# Fitting a minibinder to a Holdemania phosphoglycerate mutase family protein

The binder covered a varied surface of this Holdemania phosphoglycerate mutase family protein: a pocket lined partly by aromatic residues, a helix mixing valines with charged side chains, and a strand edge.

Target sequence: MKIFFVRHGHPDYTEPKALGYPGFGNDLAPLDALGRSQAEQTARDPRLKQGQLIVASPFTRALQTAAVLSRRLDLELRVEVGLHEWLPDLTYLYTDVETVERARAEFDAMNGVAGPERKQRWETWEQMRTRAERALARYAGYDCLIVVCHGLLMQAFGAEKTISNGGIFEAEWSPACRD

Starting binder, 69 residues: GESGGTPADRAYMRELSRLETEYSPQVREARFQVEQAEANGADPAEIRRLKAKLQALAEALFDVWLQMW

Modelled complex:
């Protein structure tokens, strides 16, 4: 099937940060005015006219982007937990910058691959891809999906590290063939 | 695959990537200095100074990552 991966619009982290929310609090952040404008611009991209369904990450920045696309393209919107961003800790229990920094530094040093040197509980590239592919397999009956998600998750499918907010990455994907 | 966005949006992402490359080794070095000072039994005031530097650099890098994620 064809997938148009869409990176969420620009988020506003001001309020979660001011409220002192730990870890997950940043994933509550809505789009700012730029992010809403980026979502509207992405909705006008003629490539997305091929889309049959929108499937989104549950994180506010991605879901709000997907809501703009759903309205503009007149497409159904589904939410899949497995499309969330990279986790610095697989238990979801982290409260400070140092924990996230240590996890990301180790992830980078090990190229996101589990090994005996791993001290932290960060998510591997394989774990990200596996949960995302499991979510997408539910939609294998479609010819073309629009998938609204995140920078690191999209890199697990071959997107550029520097893909912009509202940016589109086109890929071919099949759940049926592993050989 | 192609990426969307304006030239300004793409330039912003390239600048974030440049900042990540700039800060990552500084955080690593600052952490090494804290660990070395603790292992050598340095003066507690010196250890607090090195930890404050590490924290400031880690916060700068985190803000970059937050915009890239």
């Amino acid at each position: 099937m064809k997938i148009f991966f869409v990176r969420h619009g620009h988020p506003d982290y001001t309020e979660p940060k001011a409220l002192g929310y730990p870890g997950f609090g940043n994933d509550l952040a809505p789009l700012d005015a730029l992010g809403r404008s980026q979502a509207e611009q992405t909705a006008r991209d003629p490539r997305l006219k091929q889309g049959q369904l929108i499937v989104a990450s549950p994180f506010t920045r991605a879901l709000q982007t997907a809501a703009v696309l759903s309205r503009r393209l007149d497409l159904e919107l589904r939410v899949e937990v497995g499309l969330h961003e990279w986790l610095p800790d697989l238990t979801y229990l982290y409260t400070d910058v140092e924990t996230v920094e240590r996890a990301r530094a180790e992830f980078d040093a090990m190229n996101g691959v589990a090994g005996p040197e791993r001290k932290q509980r960060w998510e591997t590239w394989e774990q990200m891809r596996t949960r995302a592919e499991r979510a997408l397999a539910r939609y294998a009956g479609y010819d073309c999906l629009i998938v609204v998600c995140h920078g690191l998750l999209m890199q697990a499918f071959g997107a550029e590290k520097t893909i912009s907010n509202g940016g589109i990455f086109e890929a071919e994907w099949s759940p049926a063939c592993r050989d | 695959g192609e990426s969307g966005g304006t030239p300004a949006d793409r330039a912003y992402m390239r600048e974030l990537s440049r900042l990540e490359t700039e800060y990552s080794p500084q955080v690593r070095e600052a952490r090494f200095q804290v660990e070395q000072a603790e292992a050598n039994g340095a003066d507690p005031a010196e250890i607090r100074r090195l930890k404050a530097k590490l924290q400031a650099l880690a916060e700068a890098l985190f803000d970059v990552w937050l915009q890239m994620w």

The binder laid two helices across this surface, paired its short N-terminal strand with target Ile168, and placed its terminal Trp69 in the pocket. All structures and binding effects here were predicted, not measured. Mutations always refer to the binder.

## p.Trp65Phe/p.Gln67His

The p.Trp65Phe/p.Gln67His variant greatly underperformed the start in silico. Binder Trp65 had rested against target Glu101 and Arg104, while Gln67 hydrogen-bonded to target His10. No reliable pose emerged to separate the two effects.

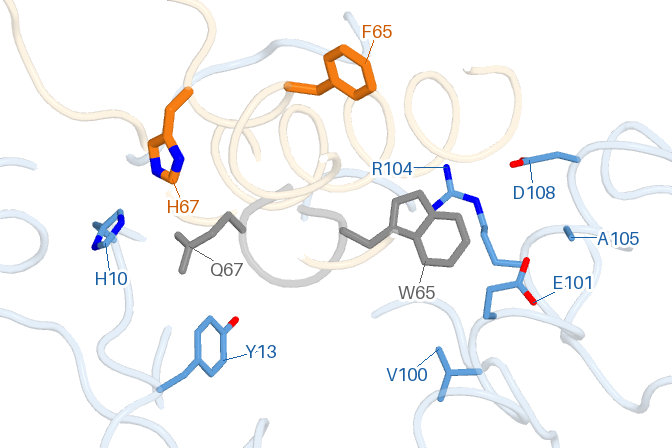
Overlay of p.Trp65Phe/p.Gln67His on the earlier pose near target His10, Glu101 and Arg104, with old side chains gray, new ones orange and target residues blue. Each close-up shows one of several predicted models, with close polar atoms joined by dashes; the discussion ignores those that don't recur across predictions.

## p.Arg31Lys/p.Phe62Tyr

Predicted affinity decreased sharply with p.Arg31Lys/p.Phe62Tyr, and placement became uncertain. Binder Arg31 had formed a salt bridge with target Glu101, and Phe62 had covered target Val97 and Val100, where a hydroxyl might fit poorly.

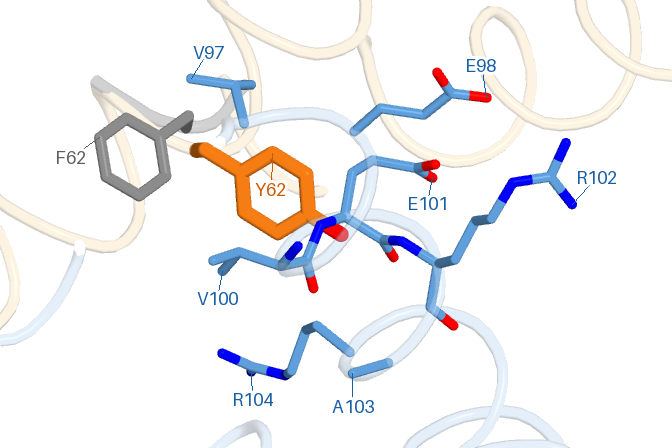
Overlay of p.Phe62Tyr on the earlier pose, near target Val97 and Val100.

## p.Arg14Ile/p.Arg31Thr

Combining p.Arg14Ile/p.Arg31Thr was computed to be very unfavorable, leaving no dependable model. Binder Arg14 had only grazed target Thr162, so removing the charge at position 31 seemed the likelier cause.

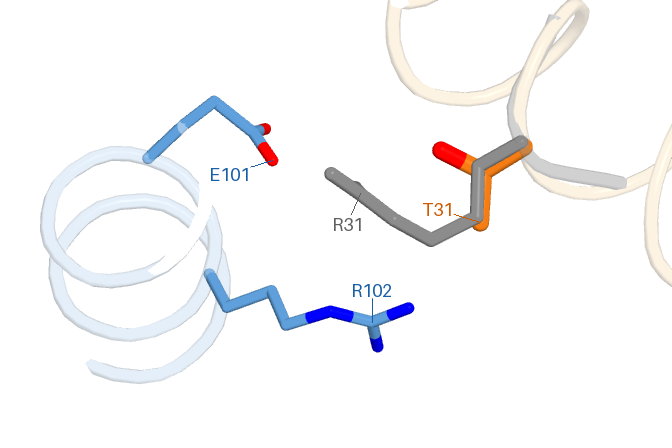
Overlay of p.Arg31Thr on the earlier pose, beside target Glu101 and Arg102.

## p.Arg31Lys/p.Trp65Arg

By the score, p.Arg31Lys/p.Trp65Arg was far inferior. Its position was unresolved, but replacing an aromatic ring with a positive charge beside target Arg104 could have traded packing for repulsion.

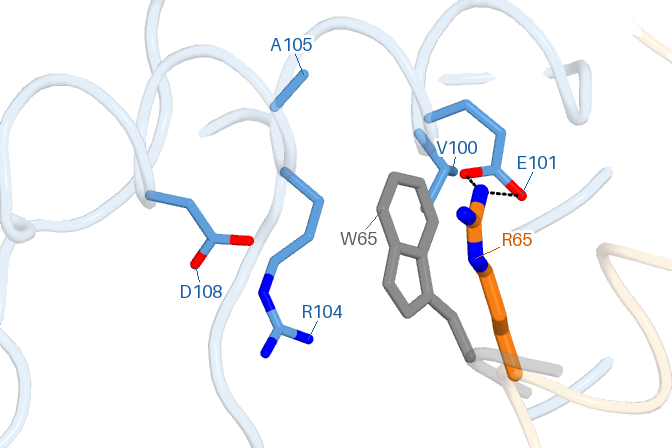
The p.Trp65Arg site with target Glu101, Arg104 and Asp108.

## p.Tyr12Arg/p.Arg31Lys

The p.Tyr12Arg/p.Arg31Lys pair badly underperformed in silico and could not be placed reliably. Binder Tyr12 had only brushed target His10. Lysine at 31 kept the charge but may have lacked arginine's reach toward target Glu101.

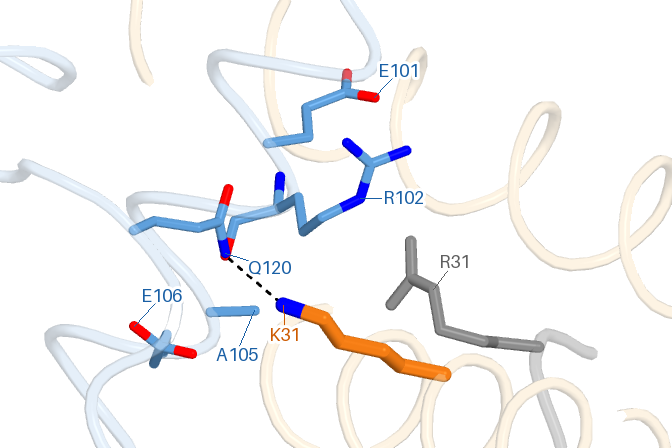
The p.Arg31Lys site with target Glu101 and Arg102.

## p.Ala58Gln/p.Phe62Leu

Predicted affinity increased with p.Ala58Gln/p.Phe62Leu, which became the current lead. Binder Ala58 had scarcely reached the target helix; glutamine lay against its Val97, Glu98 and Glu101, hydrogen-bonding to the last. Leu62 retained contact with both target valines.

Elsewhere, binder Tyr12 gained a hydrogen bond to target His10 and Trp69 reached target Arg104, while Met13 left target Ser164. Glutamine's reach plausibly helped, though neither mutation was tested alone.

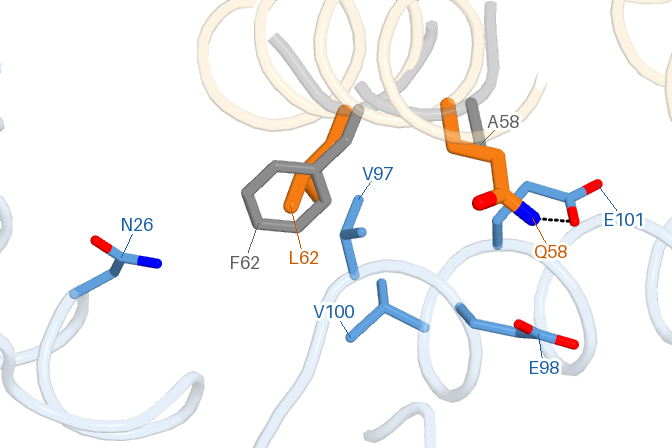
The p.Ala58Gln/p.Phe62Leu sites with target Val97, Glu98, Val100 and Glu101.

## p.Arg10Tyr/p.Leu66Phe

Against the new lead, p.Arg10Tyr/p.Leu66Phe was inferior by the score. Binder position 10 remained peripheral, and Phe66 preserved leucine's contacts with target Tyr13 and Asn26. The contacts offered no clear explanation.

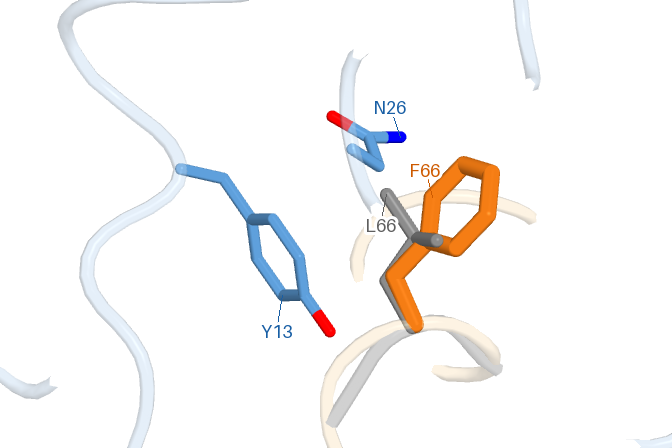
The p.Leu66Phe site with target Tyr13 and Asn26.

## p.Ser3Phe/p.Leu61Met

The p.Ser3Phe/p.Leu61Met variant was computed to be strongly unfavorable, with no trustworthy pose. Binder Leu61 had been marginal to the interface, whereas Ser3 had hydrogen-bonded to target Arg47 and paired with target Ile168. A bulky ring may have disturbed that arrangement.

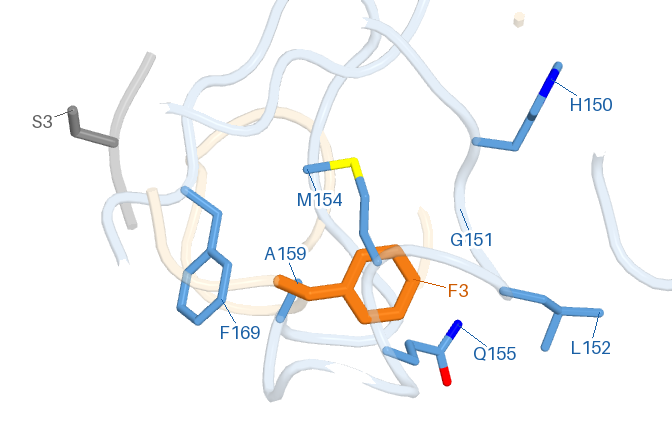
Overlay of p.Ser3Phe on the earlier pose, with target Met154, Gln155 and Phe169.

## p.Ser3Tyr/p.Leu66Pro

With p.Ser3Tyr/p.Leu66Pro, predicted affinity decreased steeply and the binding mode was unclear. Another ring replaced the small serine, while proline may have distorted the binder helix where its backbone had bonded to target Tyr13.

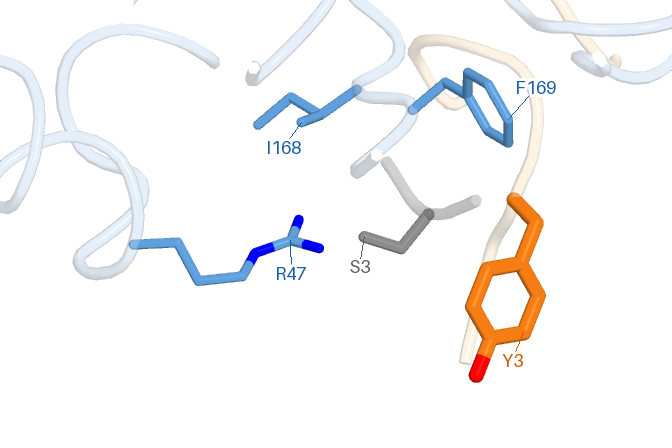
Overlay of p.Ser3Tyr on the earlier pose, near target Arg47 and Ile168.

## p.Met13Glu/p.Glu59Asp

In silico, p.Met13Glu/p.Glu59Asp underperformed severely, yielding no convincing complex. Binder Met13 had leaned on target Thr162 and Ile163, and Glu59 on target Val97. Charging the first or shortening the second could have spoiled this packing.

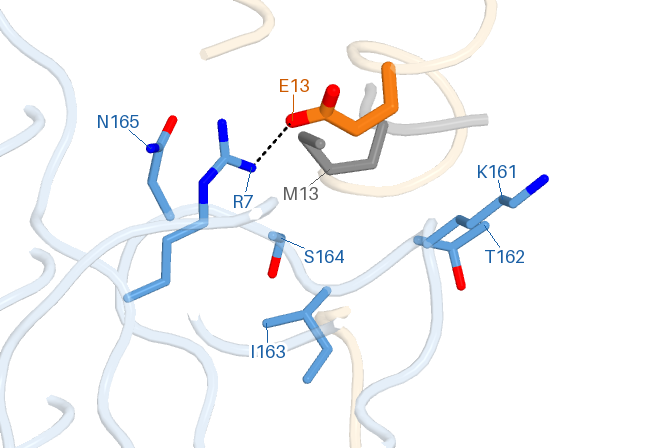
The p.Met13Glu site with target Thr162 and Ile163.

## p.Gly4Tyr/p.Arg31Trp

The p.Gly4Tyr/p.Arg31Trp variant was far inferior by the score, its orientation uncertain. Tryptophan could not replace the current lead's salt bridges to target Glu98 and Glu101, and tyrosine may have constrained the binder's glycine loop.

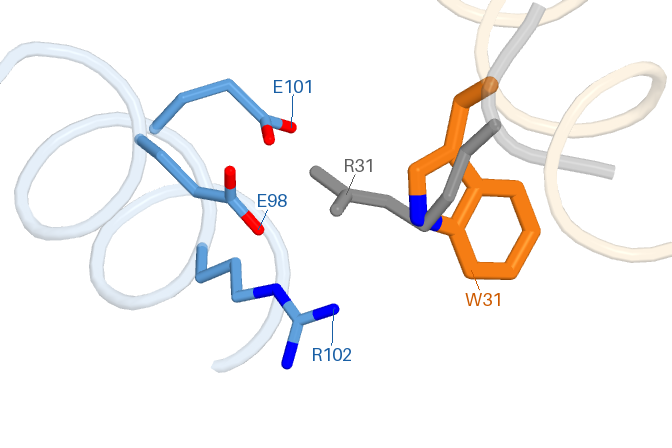
Overlay of p.Arg31Trp on the earlier pose, near target Glu98, Glu101 and Arg102.

## p.Glu20Arg/p.Leu66Ala

Introducing p.Glu20Arg/p.Leu66Ala was computed to be highly unfavorable. Binder position 20 exchanged salt bridges with target Arg104 and Lys161 for ones with Glu101 and Asp108. Ala66 still touched target Tyr13 but lost its backbone bond there and its contact with target Asn26. The binder shifted and its strand pairing with target Ile168 broke, costs the new bridges apparently could not repay.

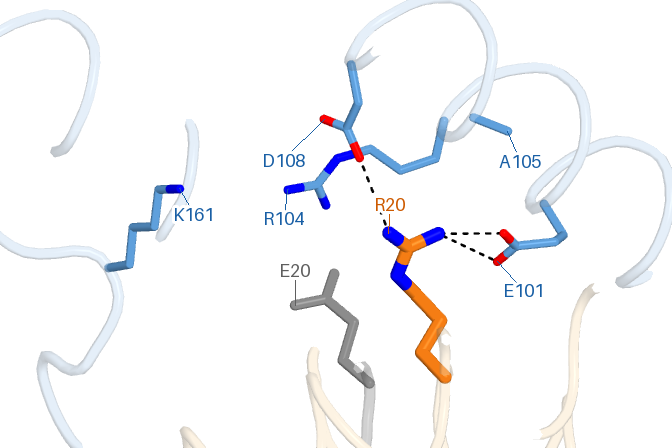
The p.Glu20Arg site with target Glu101, Arg104, Asp108 and Lys161.

## p.Glu2Gln/p.Gln67His

The p.Glu2Gln/p.Gln67His variant outperformed the current lead in silico and replaced it. Binder Gln2 kept the hydrogen bond to target Glu160's backbone, removed a negative charge beside that acid, and added contact with target Ile163. Binder His67 gave up a hydrogen bond to target His10 but nestled against target His10, Pro11 and Tyr13.

Reduced repulsion, broader packing or both could have helped. The result also cast suspicion on p.Trp65Phe in the first variant, although the background differed.

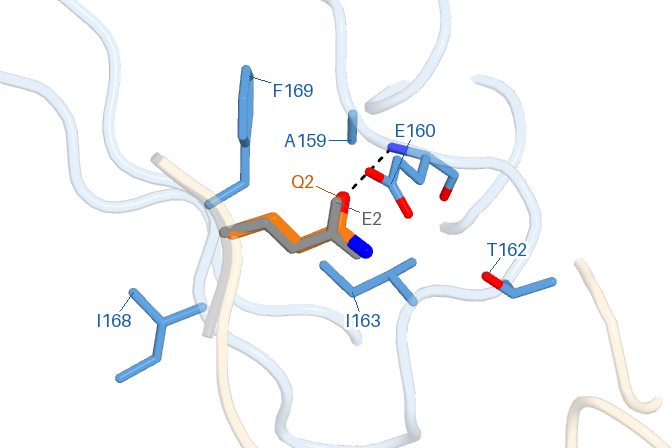
The p.Glu2Gln site with target Glu160 and Ile163.

## p.Thr6His/p.Trp65Tyr

Predicted affinity decreased greatly with p.Thr6His/p.Trp65Tyr. Binder position 6 lost its faint contact with target Gln41, and Tyr65 reached target Arg104 but no longer Glu101, suggesting that tryptophan's larger face mattered. Hydrogen bonds to target Glu160 and Gln38 also disappeared.

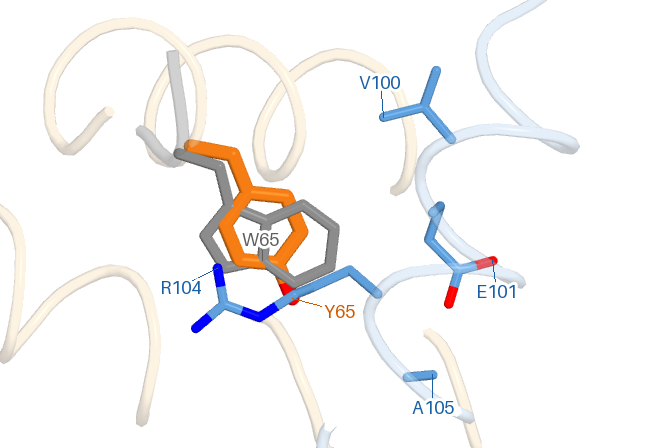
The p.Trp65Tyr site with target Glu101 and Arg104.

## p.Arg31Gln/p.Gln58Leu

By the score, p.Arg31Gln/p.Gln58Leu was far inferior, without a credible pose. Both original side chains had made polar contacts with target Glu101; glutamine could not supply the salt bridge, nor leucine the hydrogen bond.

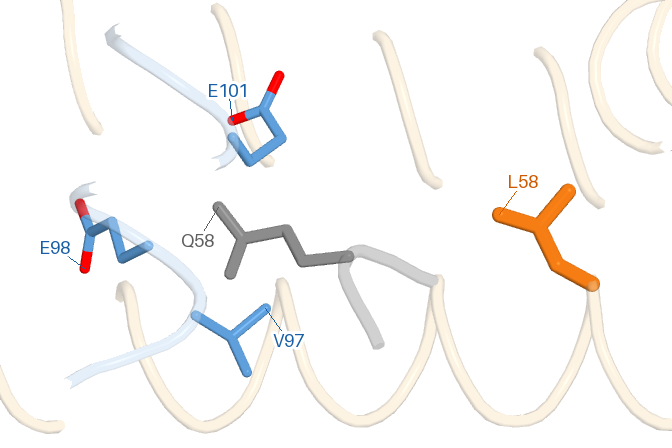
Overlay of p.Gln58Leu on the earlier pose, near target Val97, Glu98 and Glu101.

## p.Arg31Pro/p.Leu66Phe

The p.Arg31Pro/p.Leu66Phe pair underperformed heavily in silico, its placement doubtful. Proline removed the charge facing target Glu101 and probably strained the binder's first helix. Phenylalanine's share could not be separated.

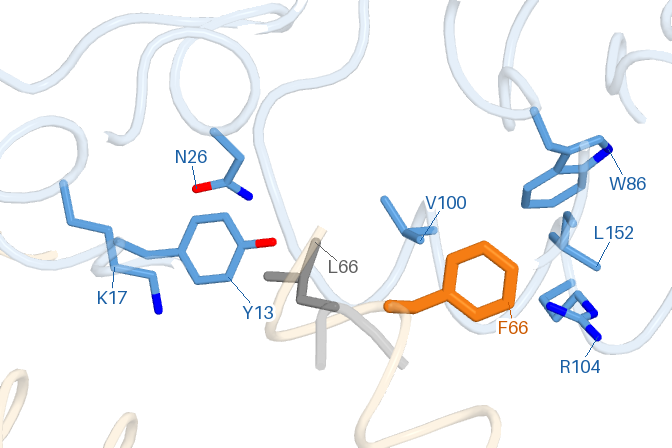
The p.Leu66Phe site with target Tyr13, Lys17 and Asn26.

## p.Asp9Met/p.Leu66Tyr

Together, p.Asp9Met/p.Leu66Tyr was computed to be very unfavorable. Binder Tyr66 added a hydrogen bond to target Asn26, but Met9 merely touched target Gln38 where aspartate had hydrogen-bonded, and binder Trp69 lost its backbone bond to target Arg7. The losses may have outweighed the gain.

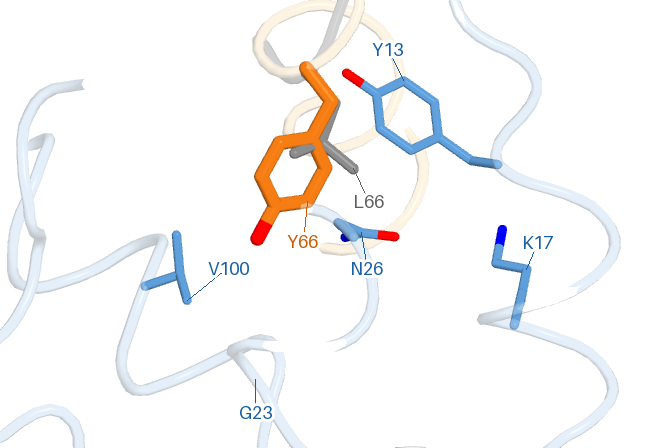
The p.Leu66Tyr site with target Tyr13 and Asn26.

## p.Gln2Gly/p.His67Glu

With p.Gln2Gly/p.His67Glu, predicted affinity decreased. Glycine surrendered the contacts with target Glu160 and Ile163. Binder Glu67 regained a hydrogen bond to target His10 but left target Pro11 and Tyr13, while binder Asp9 and Tyr12 lost their hydrogen bonds. Thinner packing at both ends plausibly contributed.

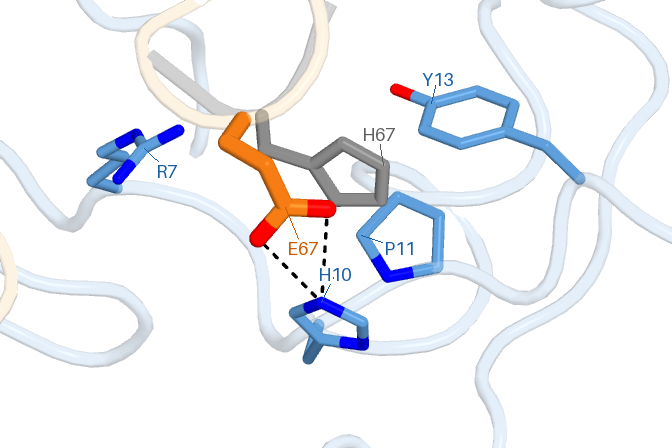
The p.His67Glu site with target Arg7, His10, Pro11 and Tyr13.

## p.Glu2Gln/p.Ala58Gln/p.Phe62Leu/p.Gln67His

The best design carried these four mutations and far outperformed the start in silico, with a confidently predicted interface.

Final sequence: GQSGGTPADRAYMRELSRLETEYSPQVREARFQVEQAEANGADPAEIRRLKAKLQALQEALLDVWLHMW

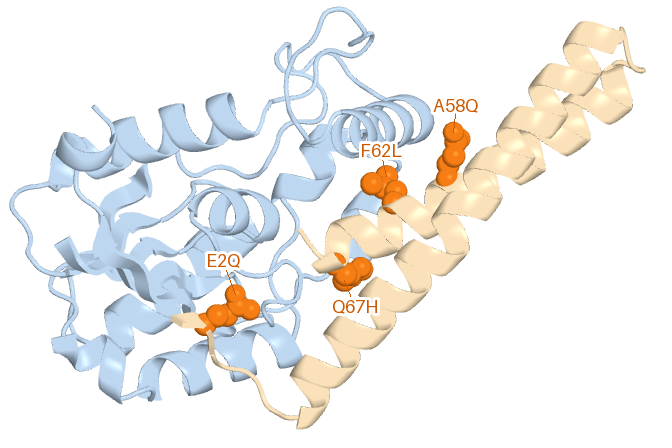
The whole final complex, with the target pale blue, the binder pale orange and side chains differing from the start as orange spheres.

Along the target helix, the predictions favored binder Arg31 and Gln58 as polar partners for target Glu101, a hydrophobic Leu62 over target Val97 and Val100, a broad Trp65 ring, and an acidic Glu20 between target Arg104 and Lys161. Around the pocket, they favored binder Leu66 and His67 against target Tyr13. Binder Trp69, against target Glu85, Trp86 and Leu152, looked like an anchor but was never varied.

Toward the binder's N-terminus, they favored a neutral Gln2, a small Ser3 in the paired strand, hydrogen-bonding Asp9 and Tyr12, and a nonpolar Met13. They disfavored variants that replaced binder Arg31, Trp65 or Leu66, put rings at positions 3 or 4, reversed the charge at 20, or introduced helical prolines. Because every mutation came with a partner, these preferences for individual positions remained inferences.